# Side-chain changes in a minibinder against an actinomycete S24 peptidase

This site on Peptidase S24 from Actinomycetes posed a mixed chemical problem. It consisted largely of strands, offering backbone groups that needed hydrogen-bond partners alongside aliphatic side chains, tryptophans and positively charged arginines.

Target sequence: MALWGLAVVRDRSMEPTLYDGDRLLVRYGIRPRVGRLAVVRLPERGLAVKRVTRLESDGWWVERDNPTEGVDSWLVGAIPDDDVVAVVACRVWPPRRRRA

Starting minibinder, 83 residues: DDDDEEEPSGPYALLIRLRRIIARLRAVLGPEYDAFLRLLARTVDRMEADGATSVDDLTRYMMRLAREMGVSRAYKSLKEVNA

All structures and binding effects described here were calculated, and experiments would be required to confirm them.

In the starting model, the binder's three helices lay against target residues including Trp4, Leu6, Arg23 and Trp93. Its C-terminal tail ran along the target from Trp4 to Arg10 and also reached Leu47 to Val49. Each round made changes to the baseline, meaning the best binder so far, and was judged against it.

## Round 1

Changing Glu7 to Asp, Phe36 to Arg and Glu80 to Gln reduced predicted binding. In the baseline, Glu7 touched target Pro95 and Arg96, Phe36 rested against target Trp4 and Leu25, and Glu80 formed a salt bridge with target Arg10. The variant could not be placed reliably, but putting charge on a hydrophobic patch and removing an ion pair were plausible costs.

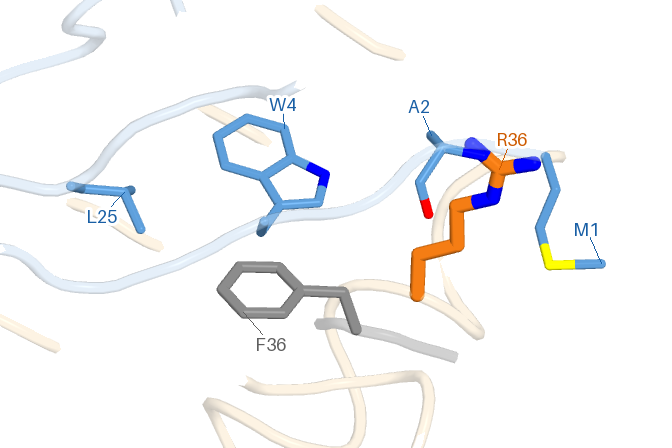
Phe36 to Arg near target Trp4 and Leu25, with the variant laid onto the earlier pose (old side chain gray, new orange, target residues blue). Dashes in these pictures mark polar contacts in a single prediction; the description keeps to bonds found in a majority of the models.

## Round 2

A variant with Arg17 to Leu, Ala74 to Ile and Lys79 to Tyr ranked worse. Arg17 had hydrogen-bonded to the backbone of target Arg91 and Val92, which a leucine side chain cannot do. Ala74 had made a backbone bond with target Trp4, while Lys79 had only grazed the target. Without a dependable pose, the cause remained uncertain.

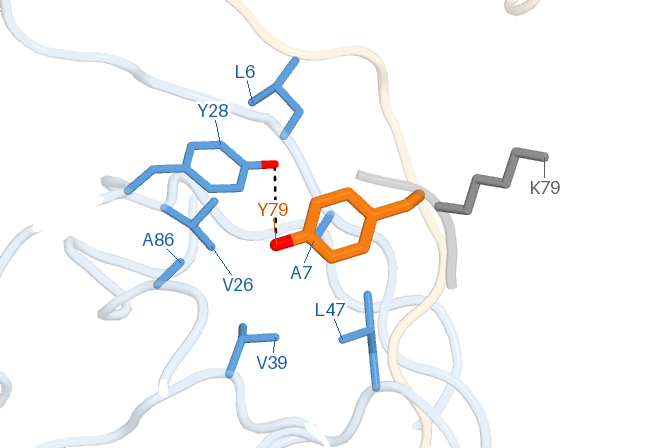
Lys79 to Tyr among target Leu6, Ala7, Tyr28 and Leu47.

## Round 3

Phe36 to Leu, made alone, was predicted to be highly damaging. No trustworthy pose emerged, but hydrophobicity was evidently insufficient here. The larger, flat phenyl ring probably covered target Trp4 and Leu25 in a way that leucine could not.

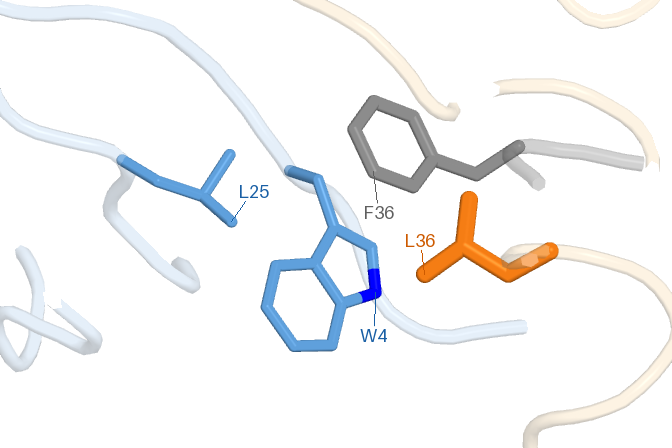
Phe36 to Leu beside target Trp4 and Leu25.

## Round 4

With Arg17 to Trp, Tyr75 to Ser and Val81 to Leu, the modelled interaction got weaker. The changes removed the hydrogen-bonding guanidinium of Arg17 and the ring lying over target Gly5 and Leu6. They also enlarged a residue nestled among target Ala7, Val9, Val39 and Leu47 to Val49. Any of these could have mattered, and the variant's placement was unresolved.

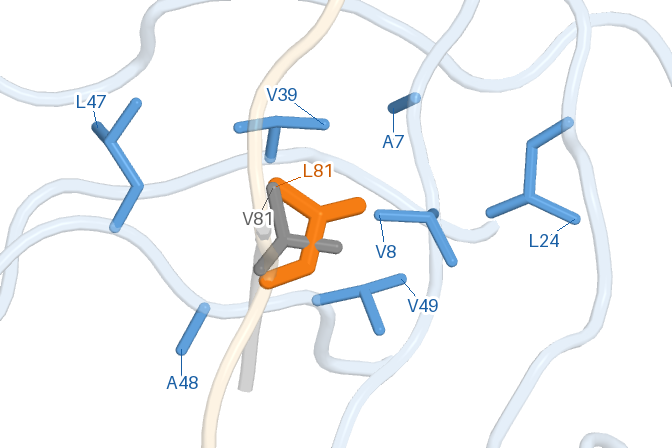
Val81 to Leu among target Ala7, Val39, Leu47 and Val49.

## Round 5

Tyr75 to Phe, Lys76 to Arg and Asn82 to Gln together improved predicted binding. Positions 75 and 76 kept their contacts. Gln82 retained the backbone bond with target Leu47, added another with Val49 and lay against Ala48, while binder Ser77 gained a hydrogen bond to target Leu6. More extensive strand pairing may have explained the gain, although no change was isolated. All three entered the baseline.

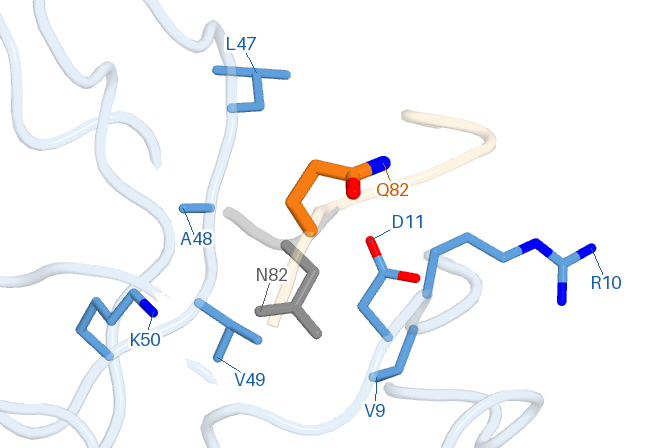
Asn82 to Gln alongside target Leu47, Ala48 and Val49.

## Round 6

The design carrying Leu25 to Phe, Tyr33 to Lys and Leu78 to Trp was predicted to bind worse. Phe25 still met target Trp4, but Lys33 lost the hydrogen bond to target Arg27, whose charge it shared. Trp78 left the pocket lined by target Val26, Tyr28 and Val39, and the backbone bond with target Leu6 passed to binder Lys79. This suggested that the bulky indole had shifted the tail.

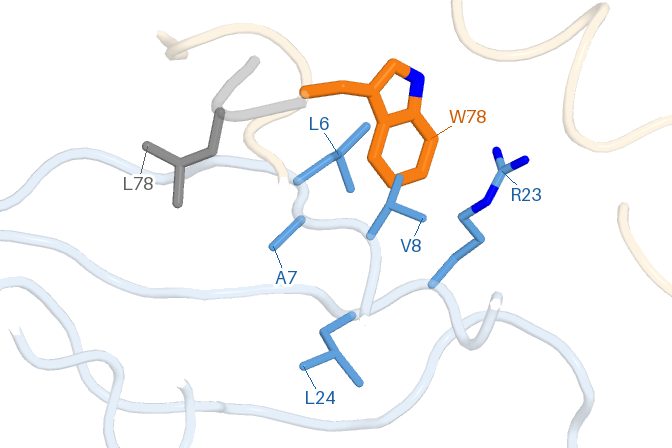
Leu78 to Trp near target Leu6, Val8 and Arg23, with the old binder laid onto the new pose.

## Round 7

Predicted binding was sharply reduced by Phe75 to Leu, Arg76 to Lys and Leu78 to Phe. Leu75 gave up the ring's contacts with target Gly5 and Leu6, and Lys76 lacked the backbone hydrogen bond to target Tyr28. Like tryptophan before it, Phe78 moved out of the pocket toward target Val8, again suggesting a poor fit for a large ring.

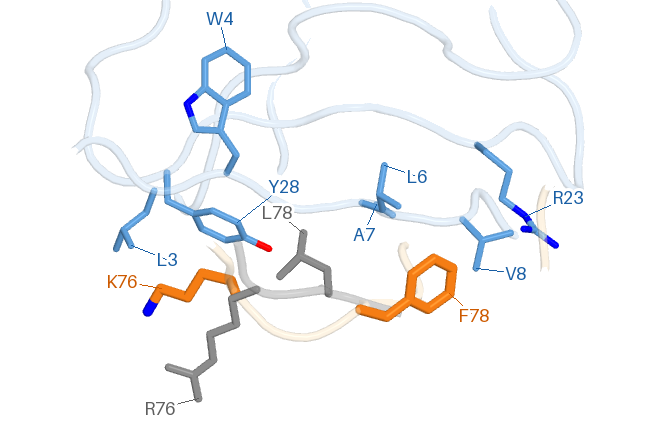
Leu78 to Phe and Arg76 to Lys with target Trp4, Leu6, Val8 and Tyr28.

## Round 8

The combination of Leu14 to Met, Ser77 to Pro and Lys79 to Gly ranked far better. Met14 stayed against target Trp93, and Pro77 gave up serine's hydrogen bond. Whereas Lys79 had paired only with the backbone of target Val8, Gly79 paired with both Leu6 and Val8. Binder Arg17 and Leu18 also gained contact with target Trp93 and Val92, respectively. Glycine's freedom and proline's rigidity may have helped the tail follow the target strand. All three changes were carried forward.

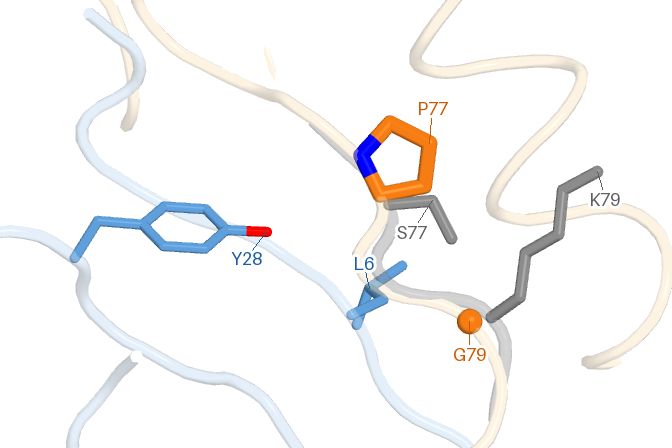
Lys79 to Gly and Ser77 to Pro near target Leu6 and Tyr28.

## Round 9

Leu18 to Phe, Leu58 to Phe and Gln82 to Ser made the modelled interaction much weaker. Phe58 still touched target Leu6, and Ser82 kept both backbone bonds but no longer lay against target Ala48. Phe18 met target Trp93 instead of Val92, and binder Arg17 lost its bond to target Arg91. The added bulk may have displaced the first helix.

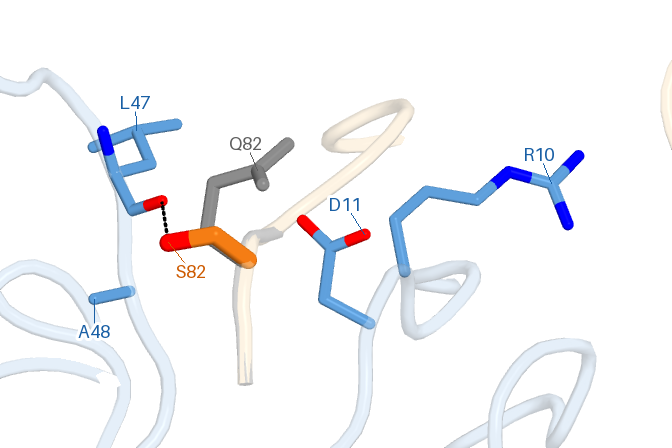
Gln82 to Ser beside target Arg10, Leu47 and Ala48.

## Round 10

Changing Glu6 to Asn, Ala74 to Leu and Leu78 to His was predicted to be damaging. Binder position 6 had no lasting contact in either form, and Leu74 added one with target Leu3. His78 preserved the backbone bond with target Leu6 but lost Val39. A polar ring probably suited this largely nonpolar pocket less well than leucine.

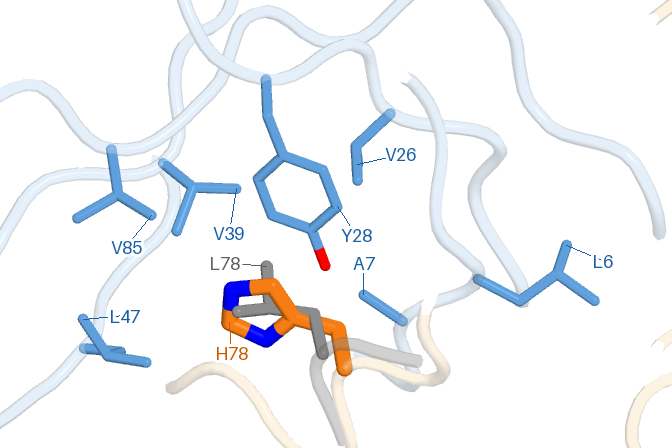
Leu78 to His among target Ala7, Tyr28, Val39 and Leu47.

## Round 11

Predicted binding was essentially unchanged after Met14 to Leu, Phe75 to Tyr and Arg76 to Lys. Each restored starting residue kept its main target partners: Trp93 for Leu14, Gly5 and Leu6 for Tyr75, and Trp4 and Tyr28 for Lys76. By inference, the earlier gains owed more to Gln82 and to the Pro77 and Gly79 pair. The baseline was retained.

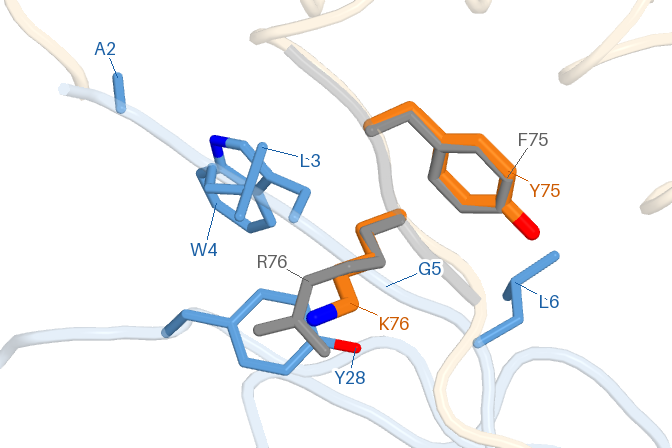
Arg76 to Lys and Phe75 to Tyr along target Trp4, Gly5, Leu6 and Tyr28.

## Round 12

A variant with Asp56 to Leu, Arg76 to Ala and Gly79 to Leu was predicted to bind far worse. Leu56 could not maintain the salt bridge with target Arg23, and Ala76 lost the hydrogen bond to target Tyr28. Leu79 kept its backbone bonds but reached target Ala7, Tyr28 and Leu47, possibly crowding binder Leu78. The bond from binder Arg17 to target Arg91 also disappeared, leaving several possible causes.

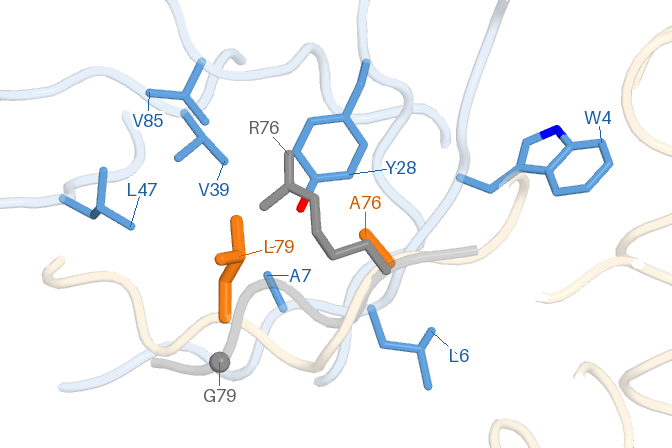
Gly79 to Leu and Arg76 to Ala with target Trp4, Ala7, Tyr28 and Leu47.

## Round 13

Asp56 to Tyr, Arg76 to Phe and Val81 to Ile jointly reduced predicted binding. Tyr56 leaned on target Arg23 without balancing its charge, while Phe76 kept its backbone bonds but ceased packing against target Tyr28. Ile81 preserved strand pairing yet lost target Val9 and Ala48. Both the missing ion pair and the poorer packing could have contributed.

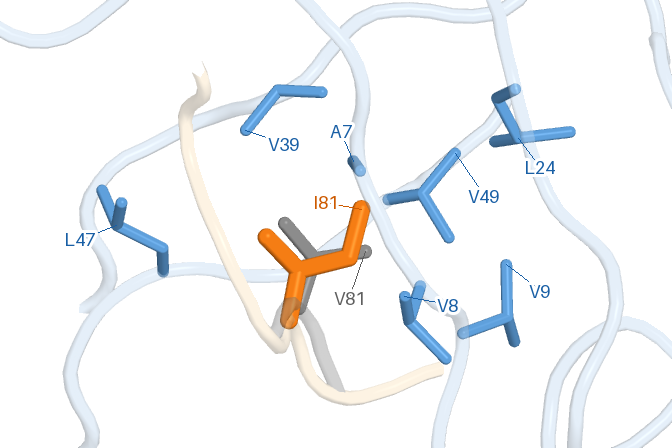
Val81 to Ile among target Ala7, Val9, Val39 and Val49.

## Round 14

The single change Leu29 to Gln was predicted to be tolerated, ranking about level with the baseline. Leucine had touched target Trp4 from a loop, whereas glutamine found no consistent partner. That contact therefore appeared to contribute little. The change was not adopted.

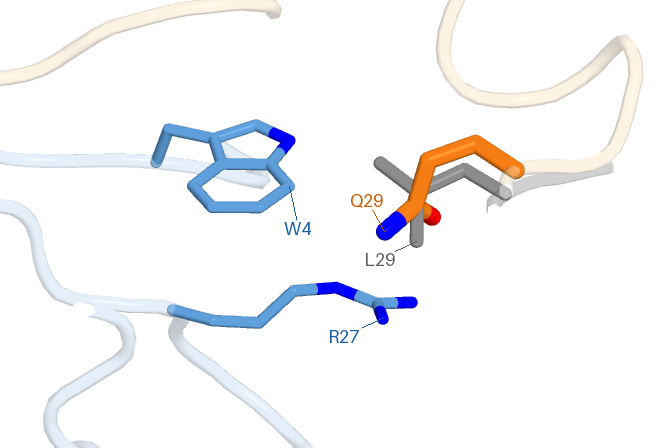
Leu29 to Gln near target Trp4 and Arg27.

## Round 15

With Met14 to His, Arg17 to Phe and Thr59 to Tyr, the design ranked worse. His14 remained on target Trp93, and Tyr59 made no stable contact. Phe17 covered target Trp93 and Pro95 as arginine had, but could not hydrogen-bond to the backbone of Arg91 and Val92. Together with rounds 2 and 4, this suggested that packing alone was inadequate at position 17.

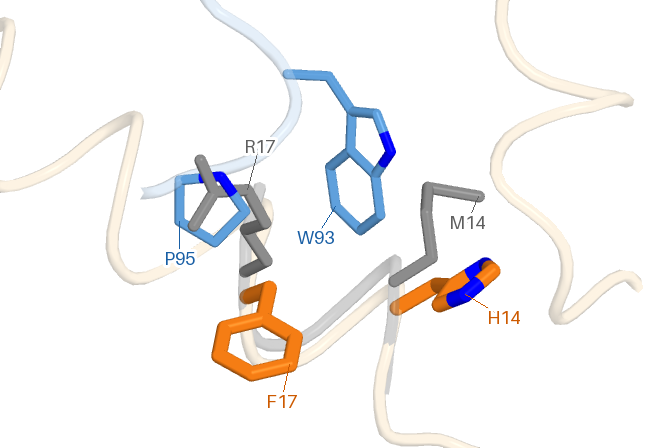
Arg17 to Phe and Met14 to His beside target Trp93 and Pro95, with the old binder laid onto the new pose.

## Round 16

The modelled interaction got weaker with Tyr33 to Arg, Glu80 to Trp and Ala83 to Ile. Arg33 lost contact with target Leu3, Trp4 and Arg27, and Trp80 lay against target Arg10 without a salt bridge. Ala83 had fitted against the target loop from Arg12 to Met14, with hydrogen bonds to Arg10 and Ser13. Isoleucine only brushed this region, perhaps because it was too large, and neighbouring binder Gln82 lost its bond with target Val49.

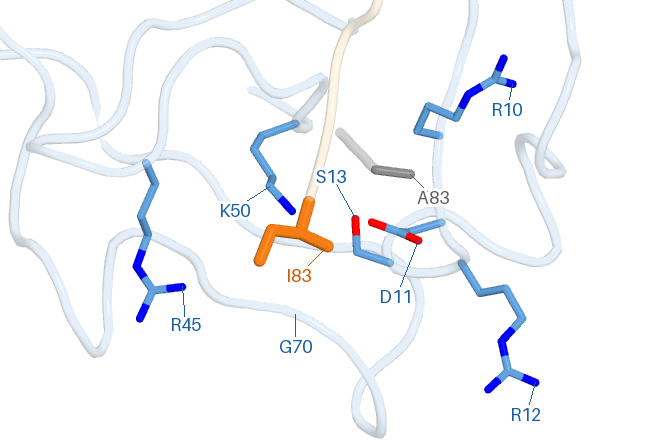
Ala83 to Ile near target Arg10, Asp11, Arg12 and Ser13.

## Round 17

Tyr33 to Asp, made alone, was predicted to be advantageous. Aspartate replaced tyrosine's hydrogen bond to target Arg27 with a salt bridge, and both touched and hydrogen-bonded to target Trp4. Binder Glu32 gained a backbone bond with target Ala2, and binder Ala35 and Ala74 reached target Met1, although binder Leu25 and Phe75 left Trp4. Charge complementarity was the likely reason, consistent with the lost contacts of lysine and arginine here. Asp33 joined the baseline.

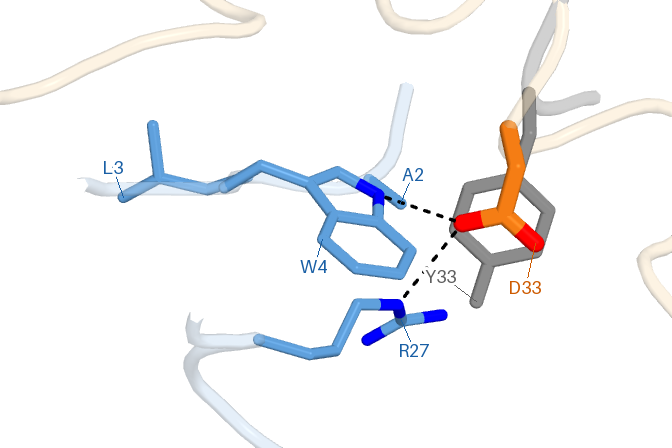
Tyr33 to Asp with target Ala2, Leu3, Trp4 and Arg27.

## Round 18

Ala13 to Gly left predicted binding about unchanged. Removing the methyl group nearly abolished this position's contact with target Trp93, which other binder residues still covered. The contact seemed dispensable, but the baseline kept alanine.

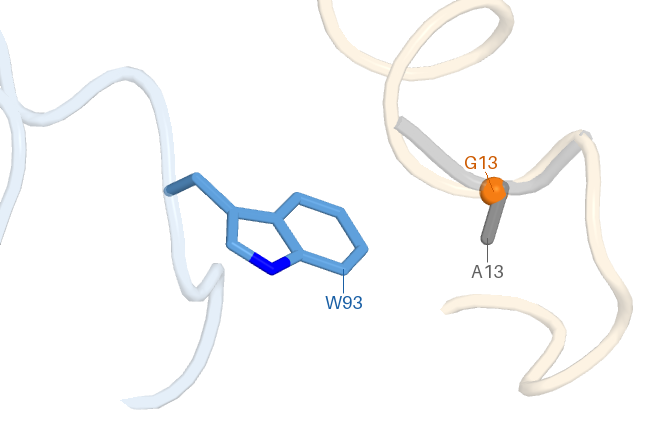
Ala13 to Gly beside target Trp93.

## Round 19

A design with Met14 to Leu, Ser72 to Ala and Arg73 to Lys ranked about the same as the baseline. Leucine again substituted for methionine against target Trp93. Position 72 remained without a steady partner, and position 73 only skimmed the target's first three residues. None of these changes was retained.

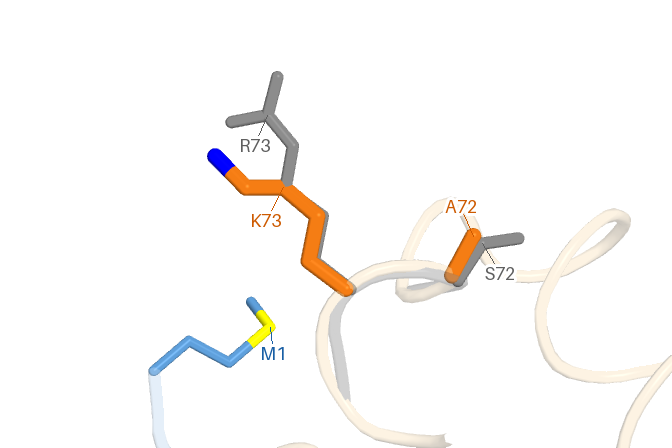
Arg73 to Lys and Ser72 to Ala near target Met1.

## The best design and what the predictions favored

The best design came from round 17 and ranked far better than the start. It carried Leu14 to Met, Tyr33 to Asp, Tyr75 to Phe, Lys76 to Arg, Ser77 to Pro, Lys79 to Gly and Asn82 to Gln.

Final sequence: DDDDEEEPSGPYAMLIRLRRIIARLRAVLGPEDDAFLRLLARTVDRMEADGATSVDDLTRYMMRLAREMGVSRAFRPLGEVQA

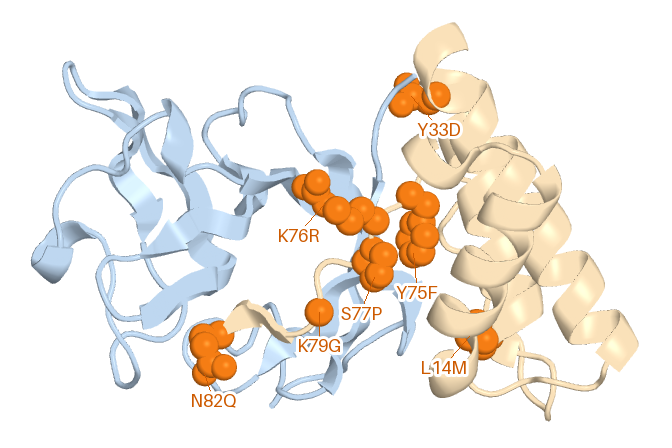
The final complex, with the target pale blue, the binder pale orange and side chains that differ from the start as orange spheres.

The predictions favored a tail that paired its backbone with the target from Trp4 to Arg10 and at Leu47 and Val49. Its preferred side chains were an aromatic ring at 75, arginine or lysine at 76, proline at 77 together with glycine at 79, leucine at 78, valine at 81, glutamine at 82 and a small alanine at 83. Rings at 78 and larger residues at 81 or 83 appeared only in variants that ranked worse.

Across the interface, the models favored acids facing arginines: binder Asp33, Asp56 and Glu80 opposite target Arg27, Arg23 and Arg10, respectively. They also favored binder Phe36 against target Trp4 and Leu25, and binder Arg17 as a donor to the target backbone. Binder positions 13, 14, 29, 72 and 73 showed some latitude. Only the preferences at 33 and 36 rested on single changes, and the others were inferred from combinations. The predictions argued against placing positive charge at 33, losing the ring at 36, trading charged contacts for hydrophobic ones and crowding the tail.